Designing a minibinder against an acyl carrier protein

A serine at the head of a helix is the most distinctive residue of this site, being the one to which acyl carrier proteins attach their phosphopantetheine arm. Beside it lie a methionine and several leucines, bordered by acidic side chains and a loop. The target is an acyl carrier protein from unclassified Gammaproteobacteria, and the binder is a helical protein of 91 residues. Nothing here was measured; all structures and outcomes are computed predictions.

Target sequence: MEAKLFERVKKLLAERFAIDPARIHLQTHIQKELNFDSMDALDLLLAVNEEFSIRVPEQALENINTVSDIVDAIASGTARGVHF

Starting binder: SLYEEVREILDYYEQILPLLLEIVKRKADPGEIERVAREKFEDLVRAARRFIEVFLAANGIPEPGEEIEELVEEYIREFERMLEEFLEENN

Here is the predicted structure of the unmutated complex.
């Protein structure tokens, strides 16, 4: 499950944000290593909500540091959004 | 009910919209605020509509009924009012 989520997140980052997939690992820092600013973070939140059909809490914008934080937010957010 | 679930989805995006507009105000070049705000607003509306579409499909409803469609449009009109208020304050 986590490996499948990571691969989907990696694809989303690569395709929507034009990031070289080779730079994307679970420990990759979004802000420090991928140079996301607050506008990028907003775009990411909207893209994640759309791709995974979840409602990421807005306070997550301040608490997401690494790719693994995104994966964790998705796993956690499925309890609050569209579910099967 | 599905109606209440759609309302909760719309409430979520209603809470995101002020944050979106605040980020635009802070990050966009002053001469570009209106253009960027409208662009990000459209992104938000598209995301909300897509979320609702996926939610309804997952519940076996490929198209919203009149009641849900009216709810969505009521919220979108409110979102538009919030955007226009922002633009008036930051022209």
């Amino acid at each position: 499950m986590e490996a499948k989520l990571f691969e989907r997140v990696k694809k989303l980052l690569a395709e929507r944000f034009a990031i070289d997939p080779a730079r994307i690992h679970l420990q990759t820092h979004i802000q420090k290593e991928l140079n996301f600013d607050s506008m990028d973070a907003l775009d990411l939140l909207l893209a994640v909500n759309e791709e995974f059909s979840i409602r990421v809490p807005e306070q997550a914008l301040e608490n997401i540091n690494t790719v693994s934080d995104i994966v964790d937010a998705i796993a956690s957010g499925t309890a609050r959004g569209v579910h099967f | 009910s599905l109606y209440e679930e759609v309302r909760e989805i719309l409430d979520y995006y209603e809470q995101i919209l002020p944050l979106l507009l605040e980020i635009v105000k802070r990050k966009a070049d002053p001469g570009e605020i209106e253009r960027v705000a409208r662009e990000k607003f459209e992104d938000l509306v598209r995301a909300a509509r897509r979320f609702i579409e996926v939610f309804l499909a997952a519940n076996g409803i490929p198209e919203p009924g009149e009641e849900i469609e009216e709810l969505v449009e009521e919220y979108i009109r409110e979102f538009e009012r919030m955007l226009e208020e922002f633009l008036e304050e930051n022209n």

The binder faces the target with its first two helices. Each round makes substitutions in the baseline, the best design so far, and is judged against it.

We begin with Tyr12Phe on the binder's first helix. The tyrosine lies against target Asn49, Arg55 and Val56, hydrogen bonding to Asn49 and to the backbone of Val56. The prediction flags little change in affinity, so the baseline stands. Phenylalanine keeps the packing on Arg55 and Val56 but gives up the hydrogen bonds. The ring may do most of the work, although small shifts elsewhere, such as binder Val36 meeting target Met39, could be compensating.

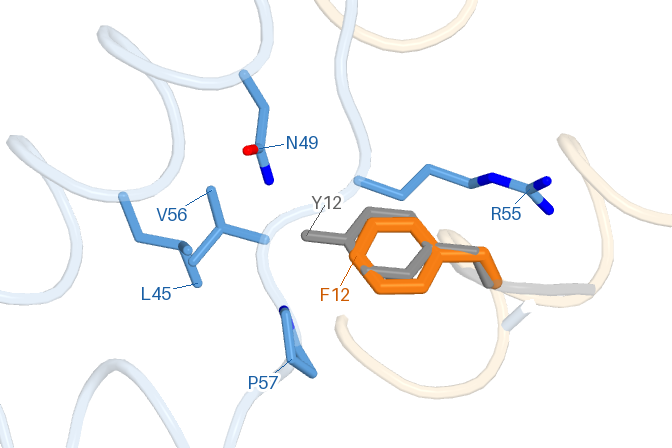
Tyr12Phe near target Asn49, Arg55 and Val56, with the old side chain gray, the new one orange and target residues blue. Only one of the repeated predictions is pictured each time, with dashes for its possible hydrogen bonds; the text goes by what most predictions agree on, which may be fewer bonds.

Tyr12Asp replaces that same ring, and its contacts with target Asn49, Arg55 and Val56, with a short acid. The binder is predicted to bind less tightly, and tyrosine stays. The complex has no reliable placement, so there are no new contacts to read. Presumably aspartate cannot fill the ring's space, even with a target arginine nearby.

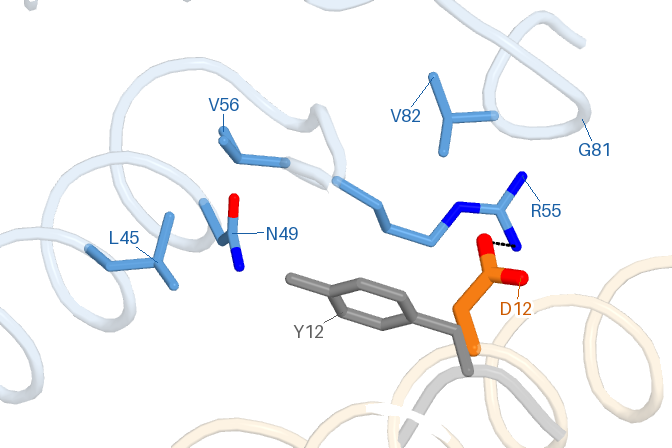
Tyr12Asp with target Leu45, Asn49, Arg55 and Val56.

Tyr12Thr puts a small, neutral side chain where the tyrosine meets target Asn49 and the loop beyond it. In predicted binding this is a regression from the baseline, and it is dropped. Again the binder's position is uncertain. Since phenylalanine is tolerated while neither smaller residue is, the likely requirement is aromatic bulk.

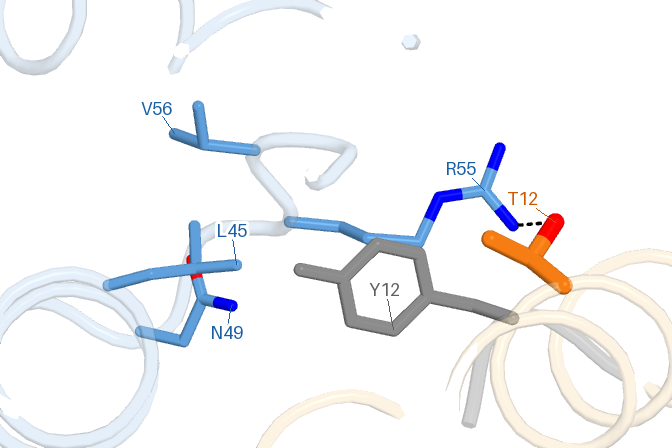
Tyr12Thr with target Leu45, Asn49, Arg55 and Val56.

Gln15Gly removes a first-helix side chain that only grazes target Glu58. The model flags a possible affinity gain, and this becomes the baseline. Glycine remains marginal to Glu58, while binder Tyr12 stops packing on target Asn49 and binder Ile16 on Glu58. These contacts do not explain the gain, and glycine usually costs a helix some stability.

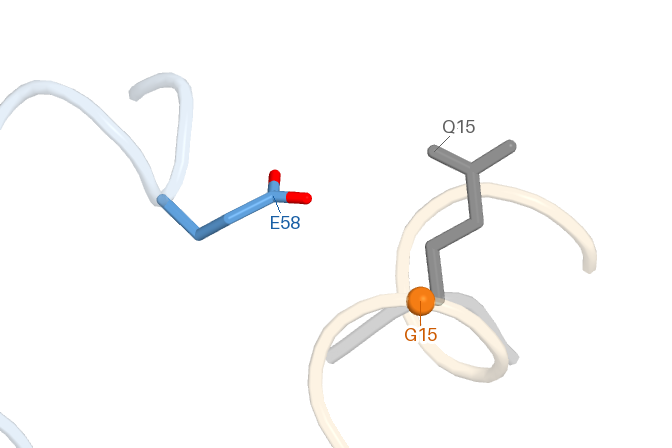
Gln15Gly beside target Glu58.

Leu21Phe enlarges a first-helix residue with no lasting target contact. With it, the modelled binder appears to hold the target more tightly, and the substitution is carried forward. The phenylalanine also stays off the target, but binder Tyr12 regains its packing on Asn49 and binder Val36 meets Met39. The effect is probably indirect, perhaps through how the binder's helices settle together.

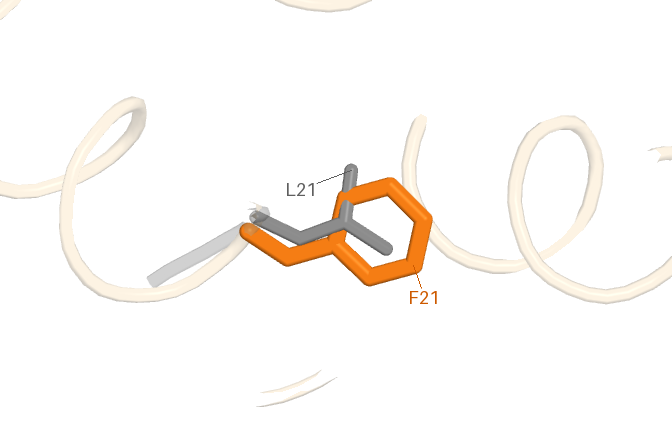
Leu21Phe, with no target residue close enough to be drawn.

Glu4Asp shortens an acid near the binder's N-terminus that makes no consistent contact with the target. Predicted binding is level with the baseline, so glutamate stays. The aspartate makes none either, and keeping the charge at a position outside the interface plausibly leaves little to change.

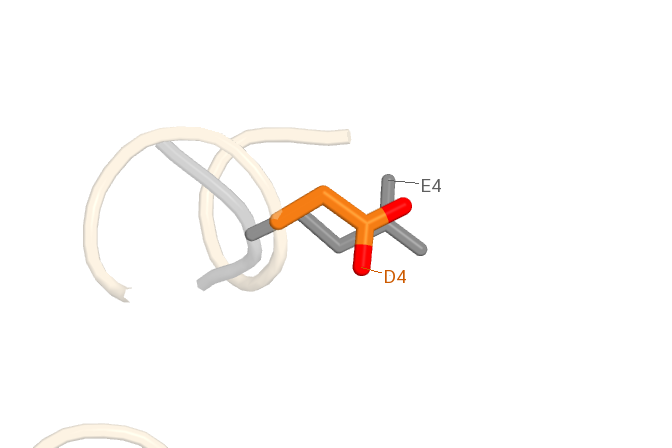
Glu4Asp, with no target residue in drawing range.

Ile16Leu + Lys27Glu alters two places on the first helix. The isoleucine only brushes target Leu42, Leu45 and Leu46, and the lysine rests against target Asp37. The pair is flagged as a predicted affinity gain and becomes the baseline. Leu16 now packs on target Leu45. Glu27, although close to the like charge of Asp37, hydrogen bonds to target Ser38 and to the backbone of Ser38 and Met39, and binder Arg26 also bonds to Ser38. An acid suits the free backbone amides at the start of a helix, and leucine suits a leucine patch, but either substitution could be responsible.

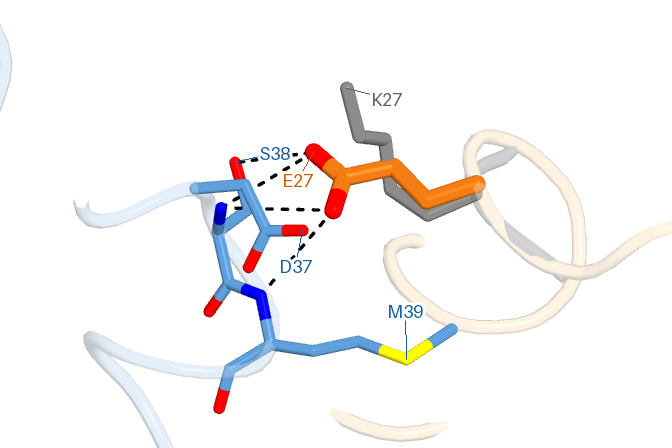
Lys27Glu beside target Asp37, Ser38 and Met39.

Arg50Ala + Phe55Ala trims the binder's second helix, where the arginine lies against target Glu50 and the phenylalanine against target His83. The resulting binder is expected to bind less tightly, and both original residues stay. Neither alanine maintains a target contact. Lost reach is the likely cause, though the round cannot say which side chain matters more.

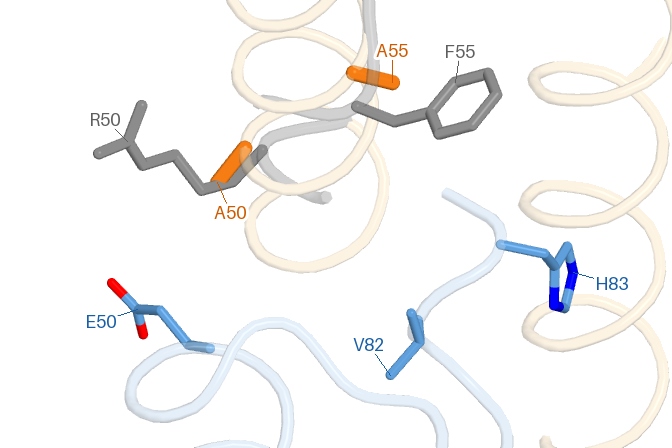
Arg50Ala + Phe55Ala with target Glu50, Val82 and His83.

Leu19Val changes a first-helix residue that skims target Glu58 and Leu61. Against the baseline, computed binding is essentially unchanged, and leucine is retained. Valine packs on Glu58, but binder Leu16 loses its contact with target Leu45, so the two shifts may cancel.

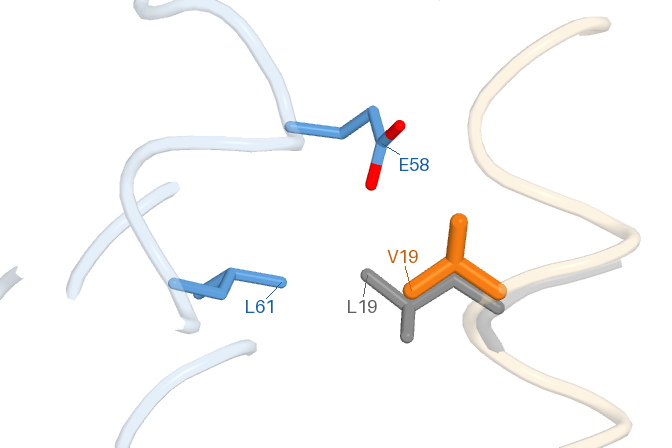
Leu19Val near target Glu58 and Leu61.

Asp43Glu + Val54Ala falls on the second helix. The binder's Asp43 sits near the target's own Asp43, and the valine just reaches target Ser53. The prediction flags a gain in affinity, and both are carried forward. Glu43 still faces a like charge and Ala54 has no regular contact in this model, while binder Ile23 picks up packing on target Leu42. The helices may seat a little better, but the local contacts offer no clear explanation or division of credit.

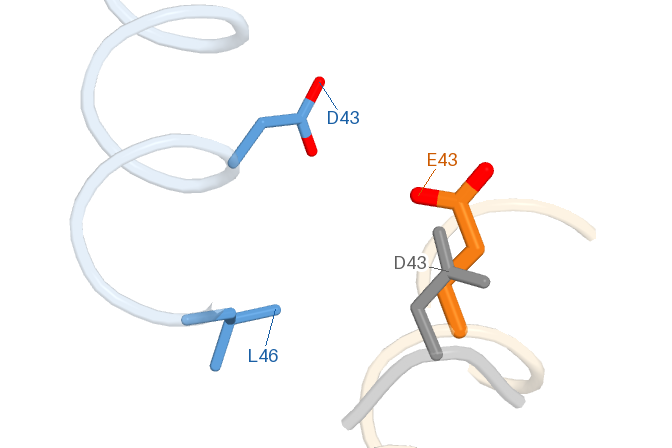
Binder Asp43Glu opposite target Asp43 and Leu46.

Pro18Lys + Glu27Asp + Phe79Trp comes next. Binder Glu27 packs on and hydrogen bonds to target Ser38, close to Asp37, whereas Pro18 in the first helix and Phe79 in the third stay off the target. With all three, the binder appears in the model to bind more tightly, making this the baseline. Asp27 only grazes Ser38, Lys18 and Trp79 remain outside the interface, and binder Leu20 gains packing on target Met39. Removing a mid-helix proline could steady the first helix, though no substitution is isolated. The hydrogen bond from position 27 seems dispensable.

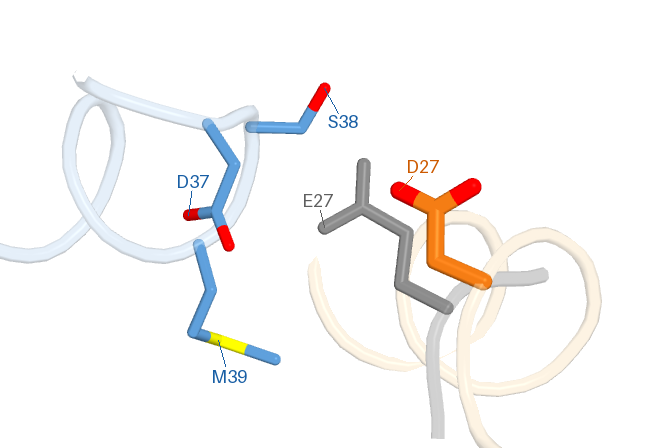
Glu27Asp beside target Asp37, Ser38 and Met39.

Tyr13His + Val24Leu changes a first-helix tyrosine that packs on target Leu46 and a valine at the fringe of target Met39. Predicted binding shows no real change from the baseline, and neither is adopted. His13 loses Leu46, while Leu24 packs on Met39 and binder Leu16 reaches target Leu42. Hydrophobic contact lost in one place may be made up in another.

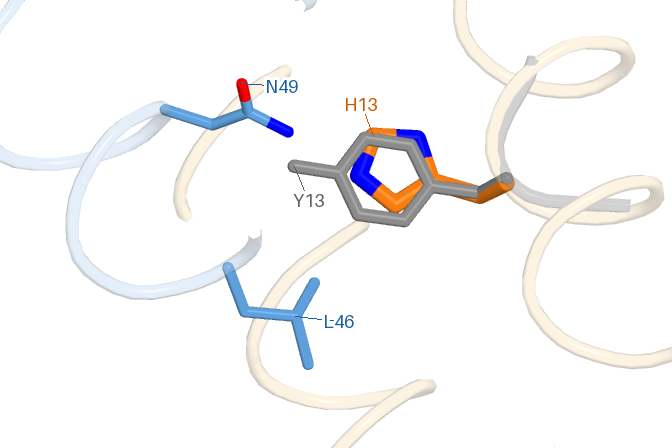
Tyr13His near target Leu46 and Asn49.

Ile9Asp + Ala47Met involves both interface helices. The isoleucine packs on target Arg55, and the alanine lightly touches target Leu46. Here the model flags a large affinity loss, and the pair is discarded. Asp9 forms a salt bridge with Arg55 and Met47 packs on Leu46 and Glu50, yet binder Phe51 loses target Asn49 and binder Ala54 loses target Phe84. The methionine may wedge the second helix away, or the aspartate may put charge where hydrophobic packing is needed. Attractive new contacts can evidently accompany a poorer design.

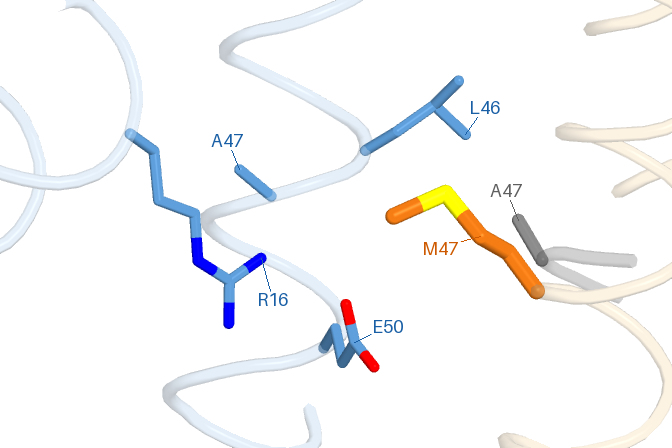
Ala47Met with target Arg16, Leu46, Ala47 and Glu50.

Leu16Val + Asp27Met replaces the binder leucine lying on target Leu45 and Glu58 and the aspartate at the edge of target Ser38. The binder is predicted to bind about as tightly as before, so the baseline holds. Val16 keeps Leu45 but not Glu58, and Met27 packs on Asp37 and Ser38. Elsewhere, binder Leu44 gains target Leu46 and binder Leu20 loses target Met39. This looks like an even trade, and suggests position 27 need not be acidic.

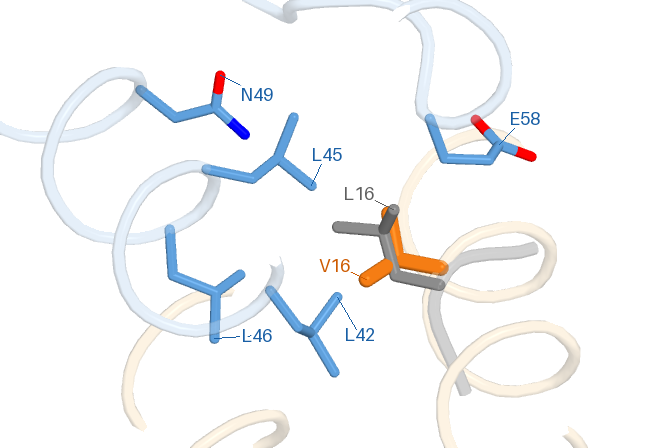
Leu16Val with target Leu42, Leu45, Leu46, Asn49 and Glu58.

Val24Thr adds polarity to a binder residue that only skirts target Met39. Computed binding matches the baseline, and valine stays. Threonine has a similar shape and is equally peripheral, so its hydroxyl probably pays little price for burial.

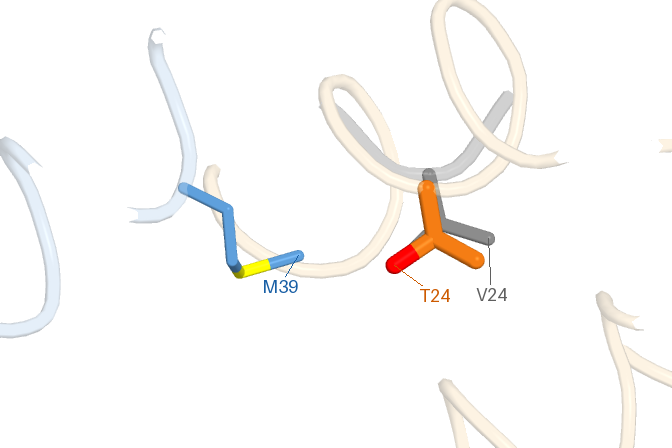
Val24Thr beside target Met39.

Lys40Arg exchanges the second-helix lysine that packs on target Met39 and forms a salt bridge with target Asp43. The prediction flags no appreciable effect on affinity, and lysine is kept. Arginine preserves both interactions, and binder Leu44 gains contact with target Leu46. Either long, positive side chain seems able to do the job.

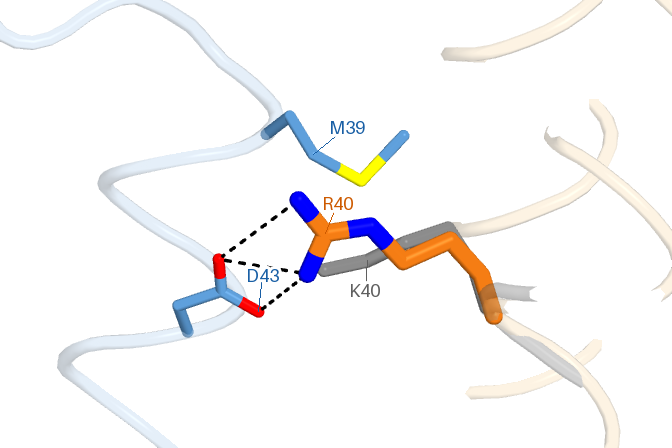
Lys40Arg with target Met39 and Asp43.

The best design overall is the one established by Pro18Lys + Glu27Asp + Phe79Trp, which also carries Gln15Gly, Ile16Leu, Leu21Phe, Asp43Glu and Val54Ala. It is predicted to bind far better than the starting design, with a confidently modelled interface.

Final binder: SLYEEVREILDYYEGLLKLLFEIVKRDADPGEIERVAREKFEELVRAARRFIEAFLAANGIPEPGEEIEELVEEYIREWERMLEEFLEENN

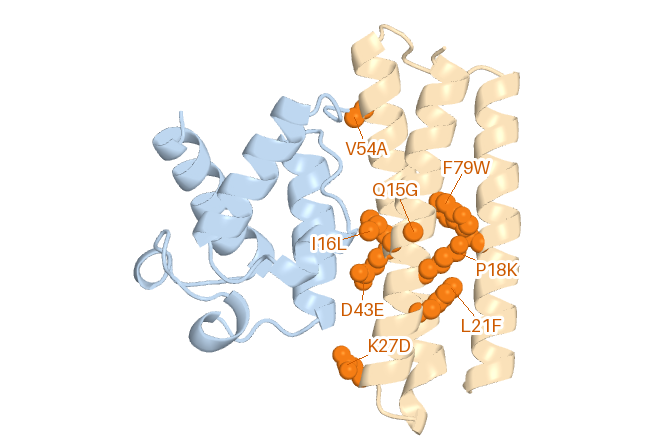
The final complex, with the target pale blue, the binder pale orange and side chains that differ from the start as orange spheres.

The predictions favor an aromatic ring at binder position 12 against target Asn49, Arg55 and Val56, with the hydroxyl optional. They favor hydrophobic cover along the target's helix, supplied by binder Tyr13 on Leu46, Leu16 on Leu45, and Leu20 and Ile23 on Met39 and Leu42. Around this, binder Arg26 hydrogen bonds to Ser38, lysine or arginine at 40 pairs with target Asp43, and Arg50 pairs with Glu50. Binder Ile9 and Phe51 lie on Arg55, while Phe51, Ala54, Phe55 and Ala58 gather around target Phe84. Several of these contacts are never tested alone, and positions 19, 24 and 27 appear more forgiving.

The models disfavor small polar residues at 12, stripping Arg50 and Phe55 together, and combining an acid at 9 with a bulky residue at 47. Since some predicted gains involve residues that never touch the target, the helices supporting the interface deserve attention as well.